Scientist: The target is a DUF2487 domain-containing protein from Bacillales.

Target sequence: MKWNPQDVEVYLQSKEYVDTAVIPLLPVAFDSEMGQAAAMSEFITLVTGQLERQFKGRILLLPGFSYLKIVEEENTFTNLLDWETQLKSNGFKHIFYLTSDVFWKPFDDRLSGSLIWIPSIPLETMQESMKISVVESQVKQMINLFTREWHEKE

Starting minibinder: MAVFFFYHKGRLYLTIVLQYGNGLFRIEFSADDDDDDDLEVVAEGELTDEDLKVVKKYKKIAKKYIKKYKKLLKQ

The two are predicted to dock like this:
Amino acid sequence: MKWNPQDVEVYLQSKEYVDTAVIPLLPVAFDSEMGQAAAMSEFITLVTGQLERQFKGRILLLPGFSYLKIVEEENTFTNLLDWETQLKSNGFKHIFYLTSDVFWKPFDDRLSGSLIWIPSIPLETMQESMKISVVESQVKQMINLFTREWHEKE
Amino acid sequence: MAVFFFYHKGRLYLTIVLQYGNGLFRIEFSADDDDDDDLEVVAEGELTDEDLKVVKKYKKIAKKYIKKYKKLLKQ
């Protein structure tokens, strides 16, 4: 399920089956850091899009959580916690955060959802068919992670 | 050779994909973040003696990639 009116209507009729939220964490920066932030955001957007395609019947792919790199770390974390609180109160049993930004590593234990860190692959130097293949391969390596998390008791 | 990595809940996951024989051979490595010298290896199917030699060769390479990404995560 994606964040659009049609898919949301289906989700609202299928809440017991769509129990997993996926949140892309998308850094925004300017000047010297702008290129890297954009590359990380592109990679995570493509990976989370392919991940939703893999598990359409169980995943709701939320809009990206965009954050300014200049904003104080604790403020950024507190804003993500507001999303987590809302998702939990709305019946999502599993919450996954996908990021290429090491900024999130210290907050891993303070989230009740699952943080997945993936090093950014520089897609901008690739032909379109290679970008698709690399993104599909990255998702393939993580399929068992999701299967295990869904099979865990409790 | 292609290399894919992710980190989740204190574990490091690295996959090496090789052209091997007539297809692709995937070798999955994992280790705890605080004990990356003890790589766990997961391979699909039955492994021949030659397959095990390939796994041993790439286990050394995987340790180098895991140390690289562990360093990035500690920035």
């Amino acid at each position: 399920m994606k964040w659009n009116p049609q898919d949301v209507e289906v989700y609202l009729q299928s809440k017991e089956y769509v129990d997993t939220a996926v949140i892309p964490l998308l850094p925004v920066a300017f000047d010297s850091e702008m290129g890297q932030a954009a590359a990380m955001s592109e990679f995570i957007t493509l990976v989370t899009g392919q991940l939703e395609r893999q598990f359409k019947g169980r995943i709701l792919l939320l809009p990206g959580f965009s954050y300014l790199k200049i904003v104080e770390e604790e403020n950024t974390f507190t804003n993500l916690l507001d999303w987590e609180t809302q998702l939990k109160s709305n019946g999502f049993k599993h919450i996954f955060y996908l990021t290429s930004d090491v900024f999130w590593k210290p907050f891993d234990d303070r989230l009740s959802g699952s943080l997945i860190w993936i090093p950014s692959i520089p897609l901008e130097t690739m032909q379109e068919s290679m970008k698709i293949s690399v993104v599909e391969s990255q998702v393939k390596q993580m399929i068992n992670l999701f299967t295990r998390e869904w099979h865990e008791k409790e | 050779m292609a290399v894919f990595f992710f980190y989740h809940k204190g574990r490091l996951y690295l996959t090496i994909v090789l052209q091997y024989g007539n297809g692709l051979f995937r070798i999955e490595f994992s280790a705890d973040d605080d004990d990356d010298d003890d790589l766990e290896v997961v391979a699909e199917g039955e492994l021949t003696d030659e397959d095990l030699k390939v796994v041993k060769k790439y286990k050394k390479i995987a340790k180098k990639y895991i140390k690289k990404y562990k360093k990035l995560l500690k920035q």

Colleague: All structures and outcomes here are computed, and no experiment supports what is said about binding.

Scientist: What does F6Y do, in the binder's first strand?

Colleague: Predicted affinity is essentially unchanged. F6 lies against the target's I116, M142 and L145, a hydrophobic patch where a strand meets a helix. Tyrosine keeps those contacts, adds Q141 and forms a hydrogen bond to target R148. Nearby, binder F5 loses its backbone hydrogen bond to target Q138, so gains and losses may cancel. The starting design remains the parent, the one that receives the next mutation.

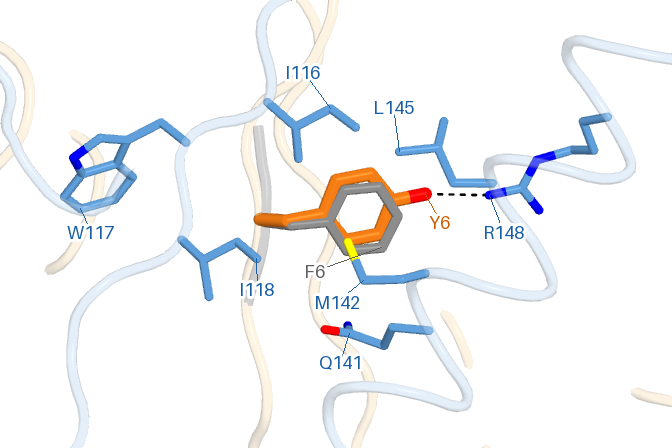
F6Y beside target I116, M142, L145 and R148, with the old side chain in gray, the new one in orange and target residues in blue. Each close-up shows one of several predicted models, with close polar atoms joined by dashes; the description keeps to bonds found in a majority of the models.

Scientist: And H8V, further along that strand?

Colleague: Predicted affinity increases. Histidine forms a hydrogen bond to target S114 and touches L145 and E149. Valine gives up S114 and E149, keeps L145 and gains I116, joining the patch that binder F6 covers. A nonpolar side chain probably suits that surface better, and valine's branched shape is well suited to a strand. This design becomes the parent.

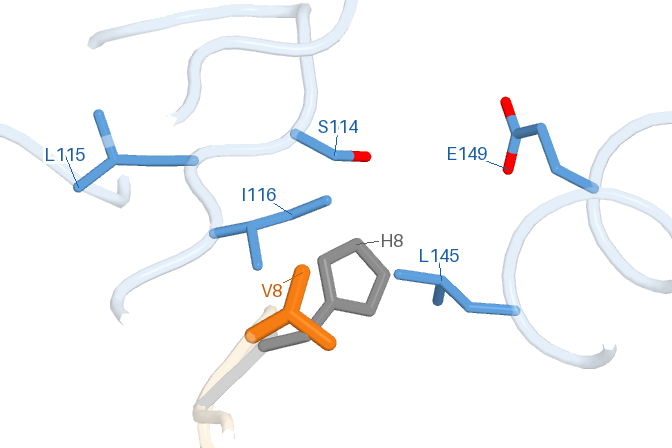
H8V with target S114, I116, L145 and E149.

Scientist: What happens with F5A, in the same strand?

Colleague: The calculation is about neutral on it. F5 rests against target W117 and P119, and its backbone makes the hydrogen bond to Q138. Alanine loses W117 but keeps the rest. The ring seems dispensable in this parent, perhaps because binder Y7 and the binder's helix also cover W117. F5 stays.

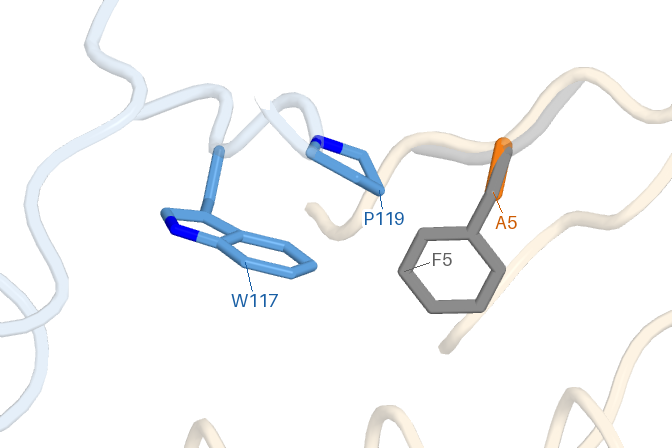
F5A next to target W117 and P119.

Scientist: How about K9Y+T15L, in a loop and the second strand?

Colleague: The predicted effect is strongly negative. In the parent, K9 forms a hydrogen bond to target S114 and a salt bridge with E149, while T15 touches target Q141. The mutations remove a positive charge and put a larger, nonpolar side chain at position 15. The model cannot place this binder reliably, so there are no new contacts to read, and this design cannot tell us which mutation is responsible. Both are dropped.

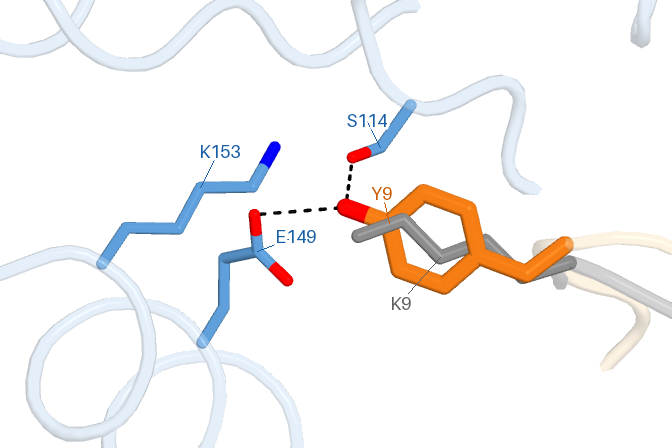
K9Y with target S114, E149 and K153.

Scientist: What about D33E+L72E, in a loop and the binder's helix?

Colleague: That pair is favored by the calculation. E33 keeps the salt bridge that D33 makes with target K105, using a longer side chain. E72 lies against target W117 as L72 does, which glutamate can do with its methylene groups while leaving its charge exposed. Binder Y7 also gains a hydrogen bond to target D108, one present in the starting design but missing after H8V. That may contribute, though neither mutation can be credited alone. Both join H8V in the parent.

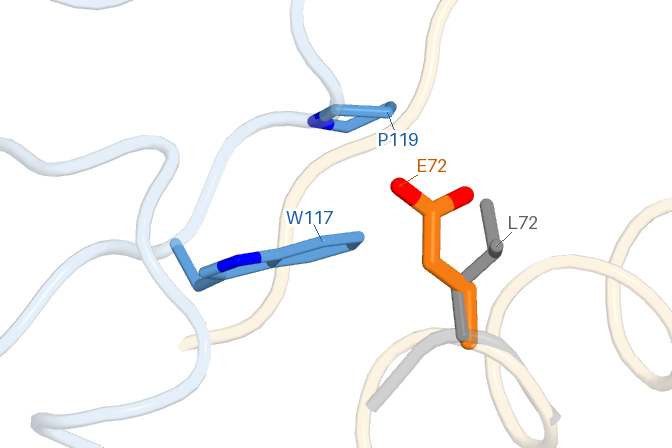
L72E beside target W117 and P119.

Scientist: Back in the first strand, how does F5K+Y7H fare?

Colleague: Predicted affinity decreases sharply. Y7 touches target K105, D108 and W117, bonds to D108 through its hydroxyl, and pairs backbone to backbone with W117, as neighboring strands do in a sheet. Histidine keeps the pairing and K105, but loses D108 and the packing against W117. Lysine at position 5 also loses W117, as does binder E72. Uncovering so much of the tryptophan is a plausible cause, but the two mutations' shares are unknown. The parent is kept.

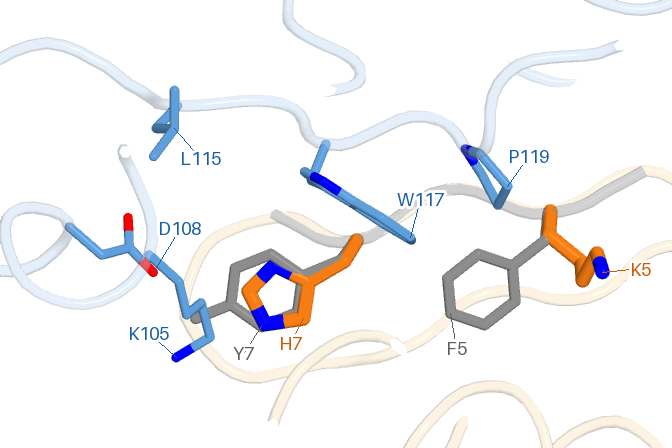
F5K+Y7H with target K105, D108, W117 and P119.

Scientist: And F4Y+K9N, in that strand and the loop after it?

Colleague: There is no appreciable change in predicted affinity. F4 sits along a target helix at S137, Q138 and Q141, and tyrosine touches the same residues. Asparagine at position 9 keeps the hydrogen bond to target S114 but cannot make lysine's salt bridge with E149. That bridge appears to matter little, unless the tyrosine compensates for it. Neither mutation is carried forward.

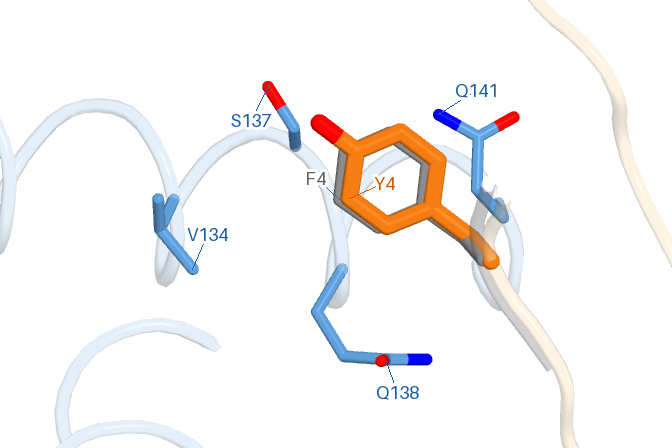
F4Y against target V134, S137, Q138 and Q141.

Scientist: What comes of F6L+D38N, in the first strand and a loop?

Colleague: This design is computed to be roughly level with the parent. Leucine keeps the contacts of F6 with target I116, M142 and L145, and adds I118 and Q141. As with F6Y, binder F4 gains a backbone hydrogen bond to target Q141 while F5 loses its own to Q138. Position 38 has no persistent contact with the target in either form. The patch seems to accept aliphatic as well as aromatic side chains. The parent stays as it is.

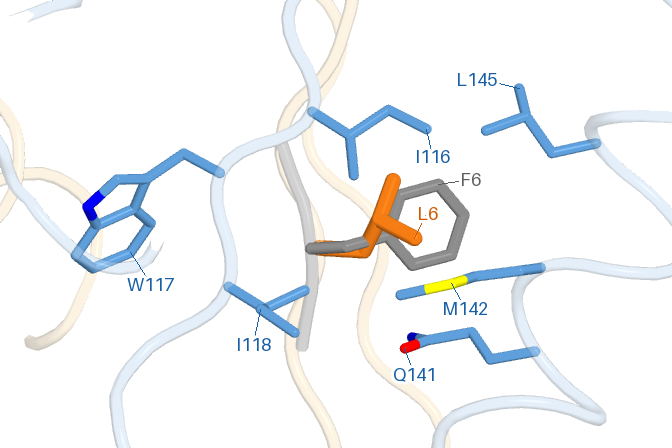
F6L among target I116, I118, Q141, M142 and L145.

Scientist: What if the neighboring phenylalanines change together, as F4Y+F5Y?

Colleague: The pair is heavily disfavored by the calculation. Y4 keeps target S137 and Q141 but loses Q138, and Y5 keeps P119 but loses W117. Binder Y7 loses its hydrogen bond to target D108. Binder R26 loses its bond to Q141 and ends up near target K140, another positive charge. Because F4Y is tolerated alongside K9N, suspicion falls on F5Y, though this design does not isolate it. Both phenylalanines stay.

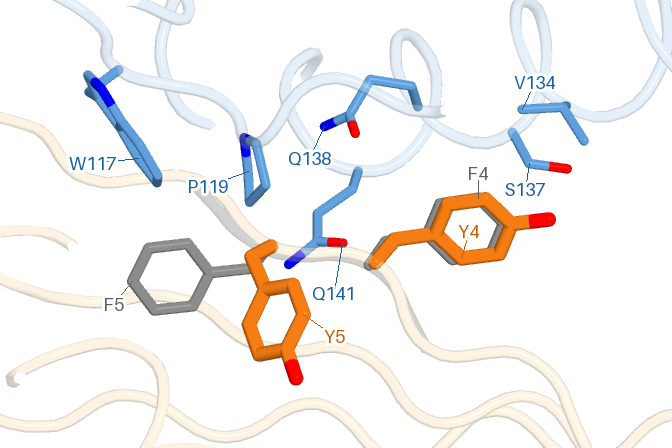
F4Y+F5Y with target W117, P119, S137, Q138 and Q141.

Scientist: How does F4L do?

Colleague: Its predicted effect is negative. Leucine still touches target S137 and gains a backbone hydrogen bond to Q141, but loses the ring's packing against Q138 and Q141. Binder R26 again trades its bond to Q141 for a place near target K140. A broad, flat ring probably covers this stretch of helix better than a branched side chain, so hydrophobicity alone seems insufficient. F4 is retained.

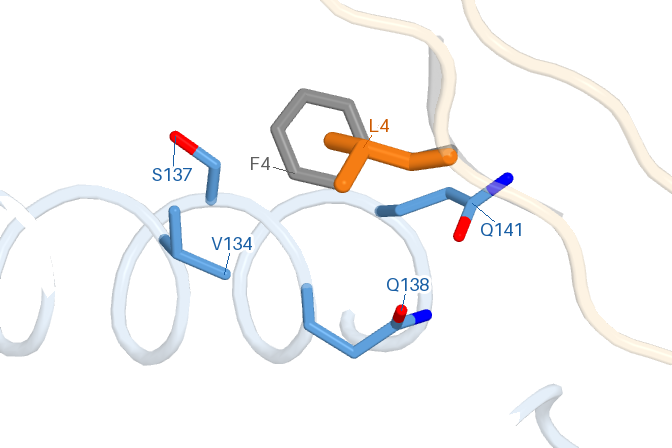
F4L with target V134, S137, Q138 and Q141.

Scientist: What does the model make of Y7D?

Colleague: It is computed to be unfavorable. Aspartate keeps the backbone pairing and some contact with target W117, and gains a salt bridge with K105. But it also puts a negative charge near target D108, where tyrosine donates a hydrogen bond. Elsewhere, binder F6 loses target I116 and F5 loses its bond to Q138. The repulsion and the missing ring probably outweigh the new salt bridge. The parent keeps Y7.

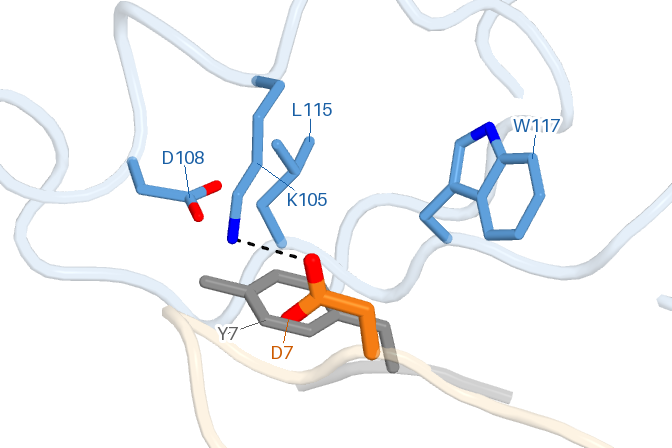
Y7D near target K105, D108 and W117.

Scientist: And F4N+Y7K?

Colleague: Predicted affinity decreases. Asparagine forms hydrogen bonds to target S137 and, through its backbone, to Q141, but loses the contact F4 has with Q138. Lysine keeps the pairing and packing with target W117, but loses K105 and D108. Although its charge complements D108, no salt bridge appears, possibly because the positive K105 is also close. Either missing ring could account for the result, and neither mutation is kept.

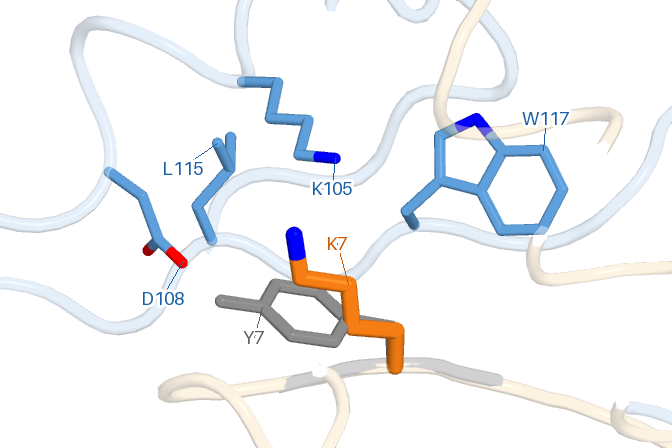
Y7K with target K105, D108, L115 and W117.

Scientist: What about F5Y by itself?

Colleague: The calculation strongly disfavors it. Tyrosine keeps target P119 and the backbone bond to Q138, but loses W117. Binder E72 loses W117 too, and Y7 loses its hydrogen bond to target D108. Alanine gives up W117 at no clear cost in an earlier parent, so that loss alone is a poor explanation. The added hydroxyl may fit badly and disturb its neighbors, though the contacts do not establish this. F5Y could by itself account for the F4Y+F5Y result, and it is dropped.

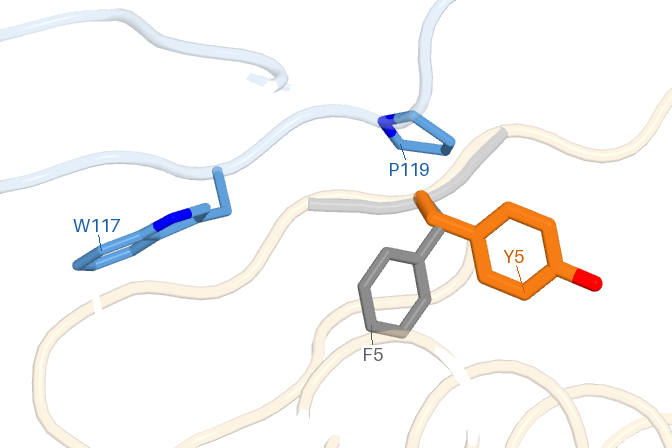
F5Y beside target W117 and P119.

Scientist: What is the outcome for E33R+L73G, in the loop and the helix?

Colleague: There is a large decrease in predicted affinity. In the parent, E33 pairs with target K105 and L73 leans against target W117. Arginine reverses the charge facing that lysine, while glycine removes the leucine's side chain and tends to destabilize helices. Either could be damaging, but no dependable binding arrangement emerges to tell them apart. The parent is unchanged.

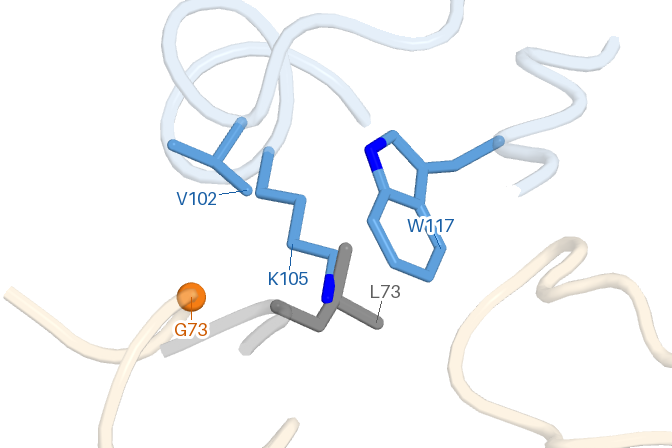
L73G with target V102, K105 and W117.

Scientist: And T15L alone?

Colleague: It is computed to be highly unfavorable. Threonine touches target Q141 from the binder's second strand, and with leucine the model finds no convincing complex. Leucine may crowd the site or suit the strand less well than threonine, but there are no contacts to confirm either idea. This mutation is enough to explain the K9Y+T15L result, which leaves the effect of K9Y unknown. T15 stays.

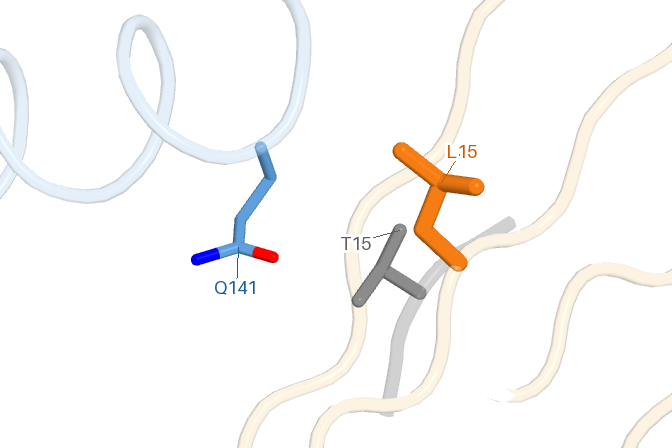
T15L next to target Q141.

Scientist: How does F4Q+R26Y, in the first and third strands, compare with the parent?

Colleague: The predicted effect is negative. Glutamine keeps target S137 and Q141 but loses Q138. Y26 replaces arginine's hydrogen bond to Q141 with a bond and packing against target K140, while binder T15 picks up a bond to Q141. The result fits the other designs lacking a ring at position 4, although R26Y may contribute. Neither is carried forward.

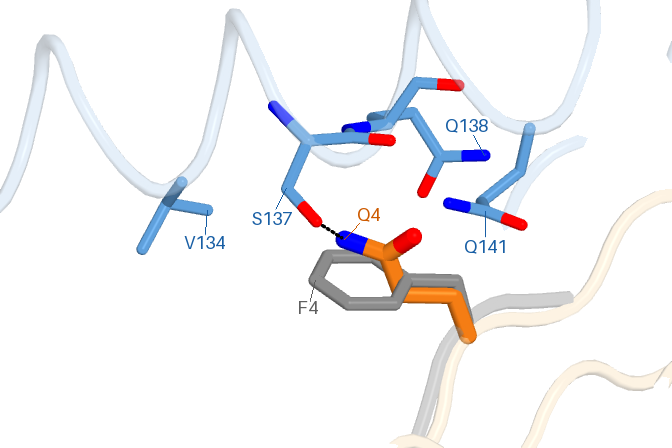
F4Q against target V134, S137, Q138 and Q141.

Scientist: Which design comes out best overall?

Colleague: The one carrying H8V+D33E+L72E, which has higher predicted affinity than the starting design and a confidently modelled interface.

Final sequence: MAVFFFYVKGRLYLTIVLQYGNGLFRIEFSADEDDDDDLEVVAEGELTDEDLKVVKKYKKIAKKYIKKYKKELKQ

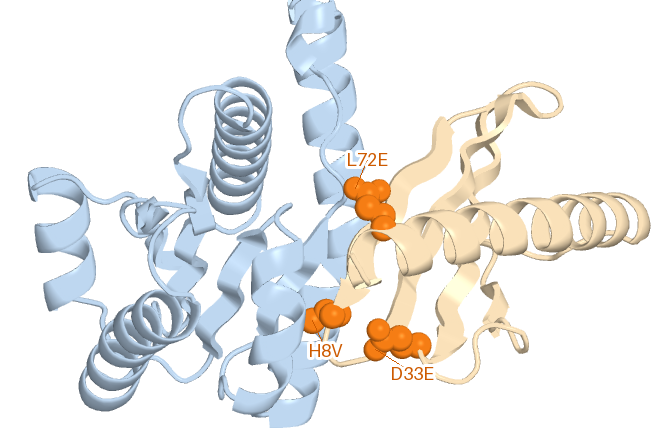
The final complex, with the target in pale blue, the binder in pale orange and the side chains changed by H8V+D33E+L72E as orange spheres.

Scientist: So what does this target want from a binder?

Colleague: The predictions favor a binder strand, positions 4 to 8, that pairs with the target's backbone at W117 and lies along the neighboring helix. They favor an aromatic ring at 4 against target S137, Q138 and Q141, and hydrophobic side chains at 6 and 8 over I116, M142 and L145. Phenylalanine, tyrosine and leucine all appear acceptable at 6, and valine is preferred to histidine at 8. Position 7 is best served by tyrosine, which covers target W117 and bonds to D108. Position 5 suits phenylalanine and tolerates alanine in the one parent where it appears.

Around that strand, the favored design has threonine at 15 beside target Q141, an acidic residue at 33 facing K105, and Y69, E72 and L73 against W117. The salt bridge from binder K9 looks optional. The calculations argue most strongly against tyrosine at 5 and leucine at 15, and also against leucine at 4 and aspartate at 7. F5K+Y7H and E33R+L73G are strongly disfavored as pairs, while F4N+Y7K and F4Q+R26Y are disfavored less severely. In these predictions, a new hydrogen bond or salt bridge does not make up for losing the ring at 4 or 7.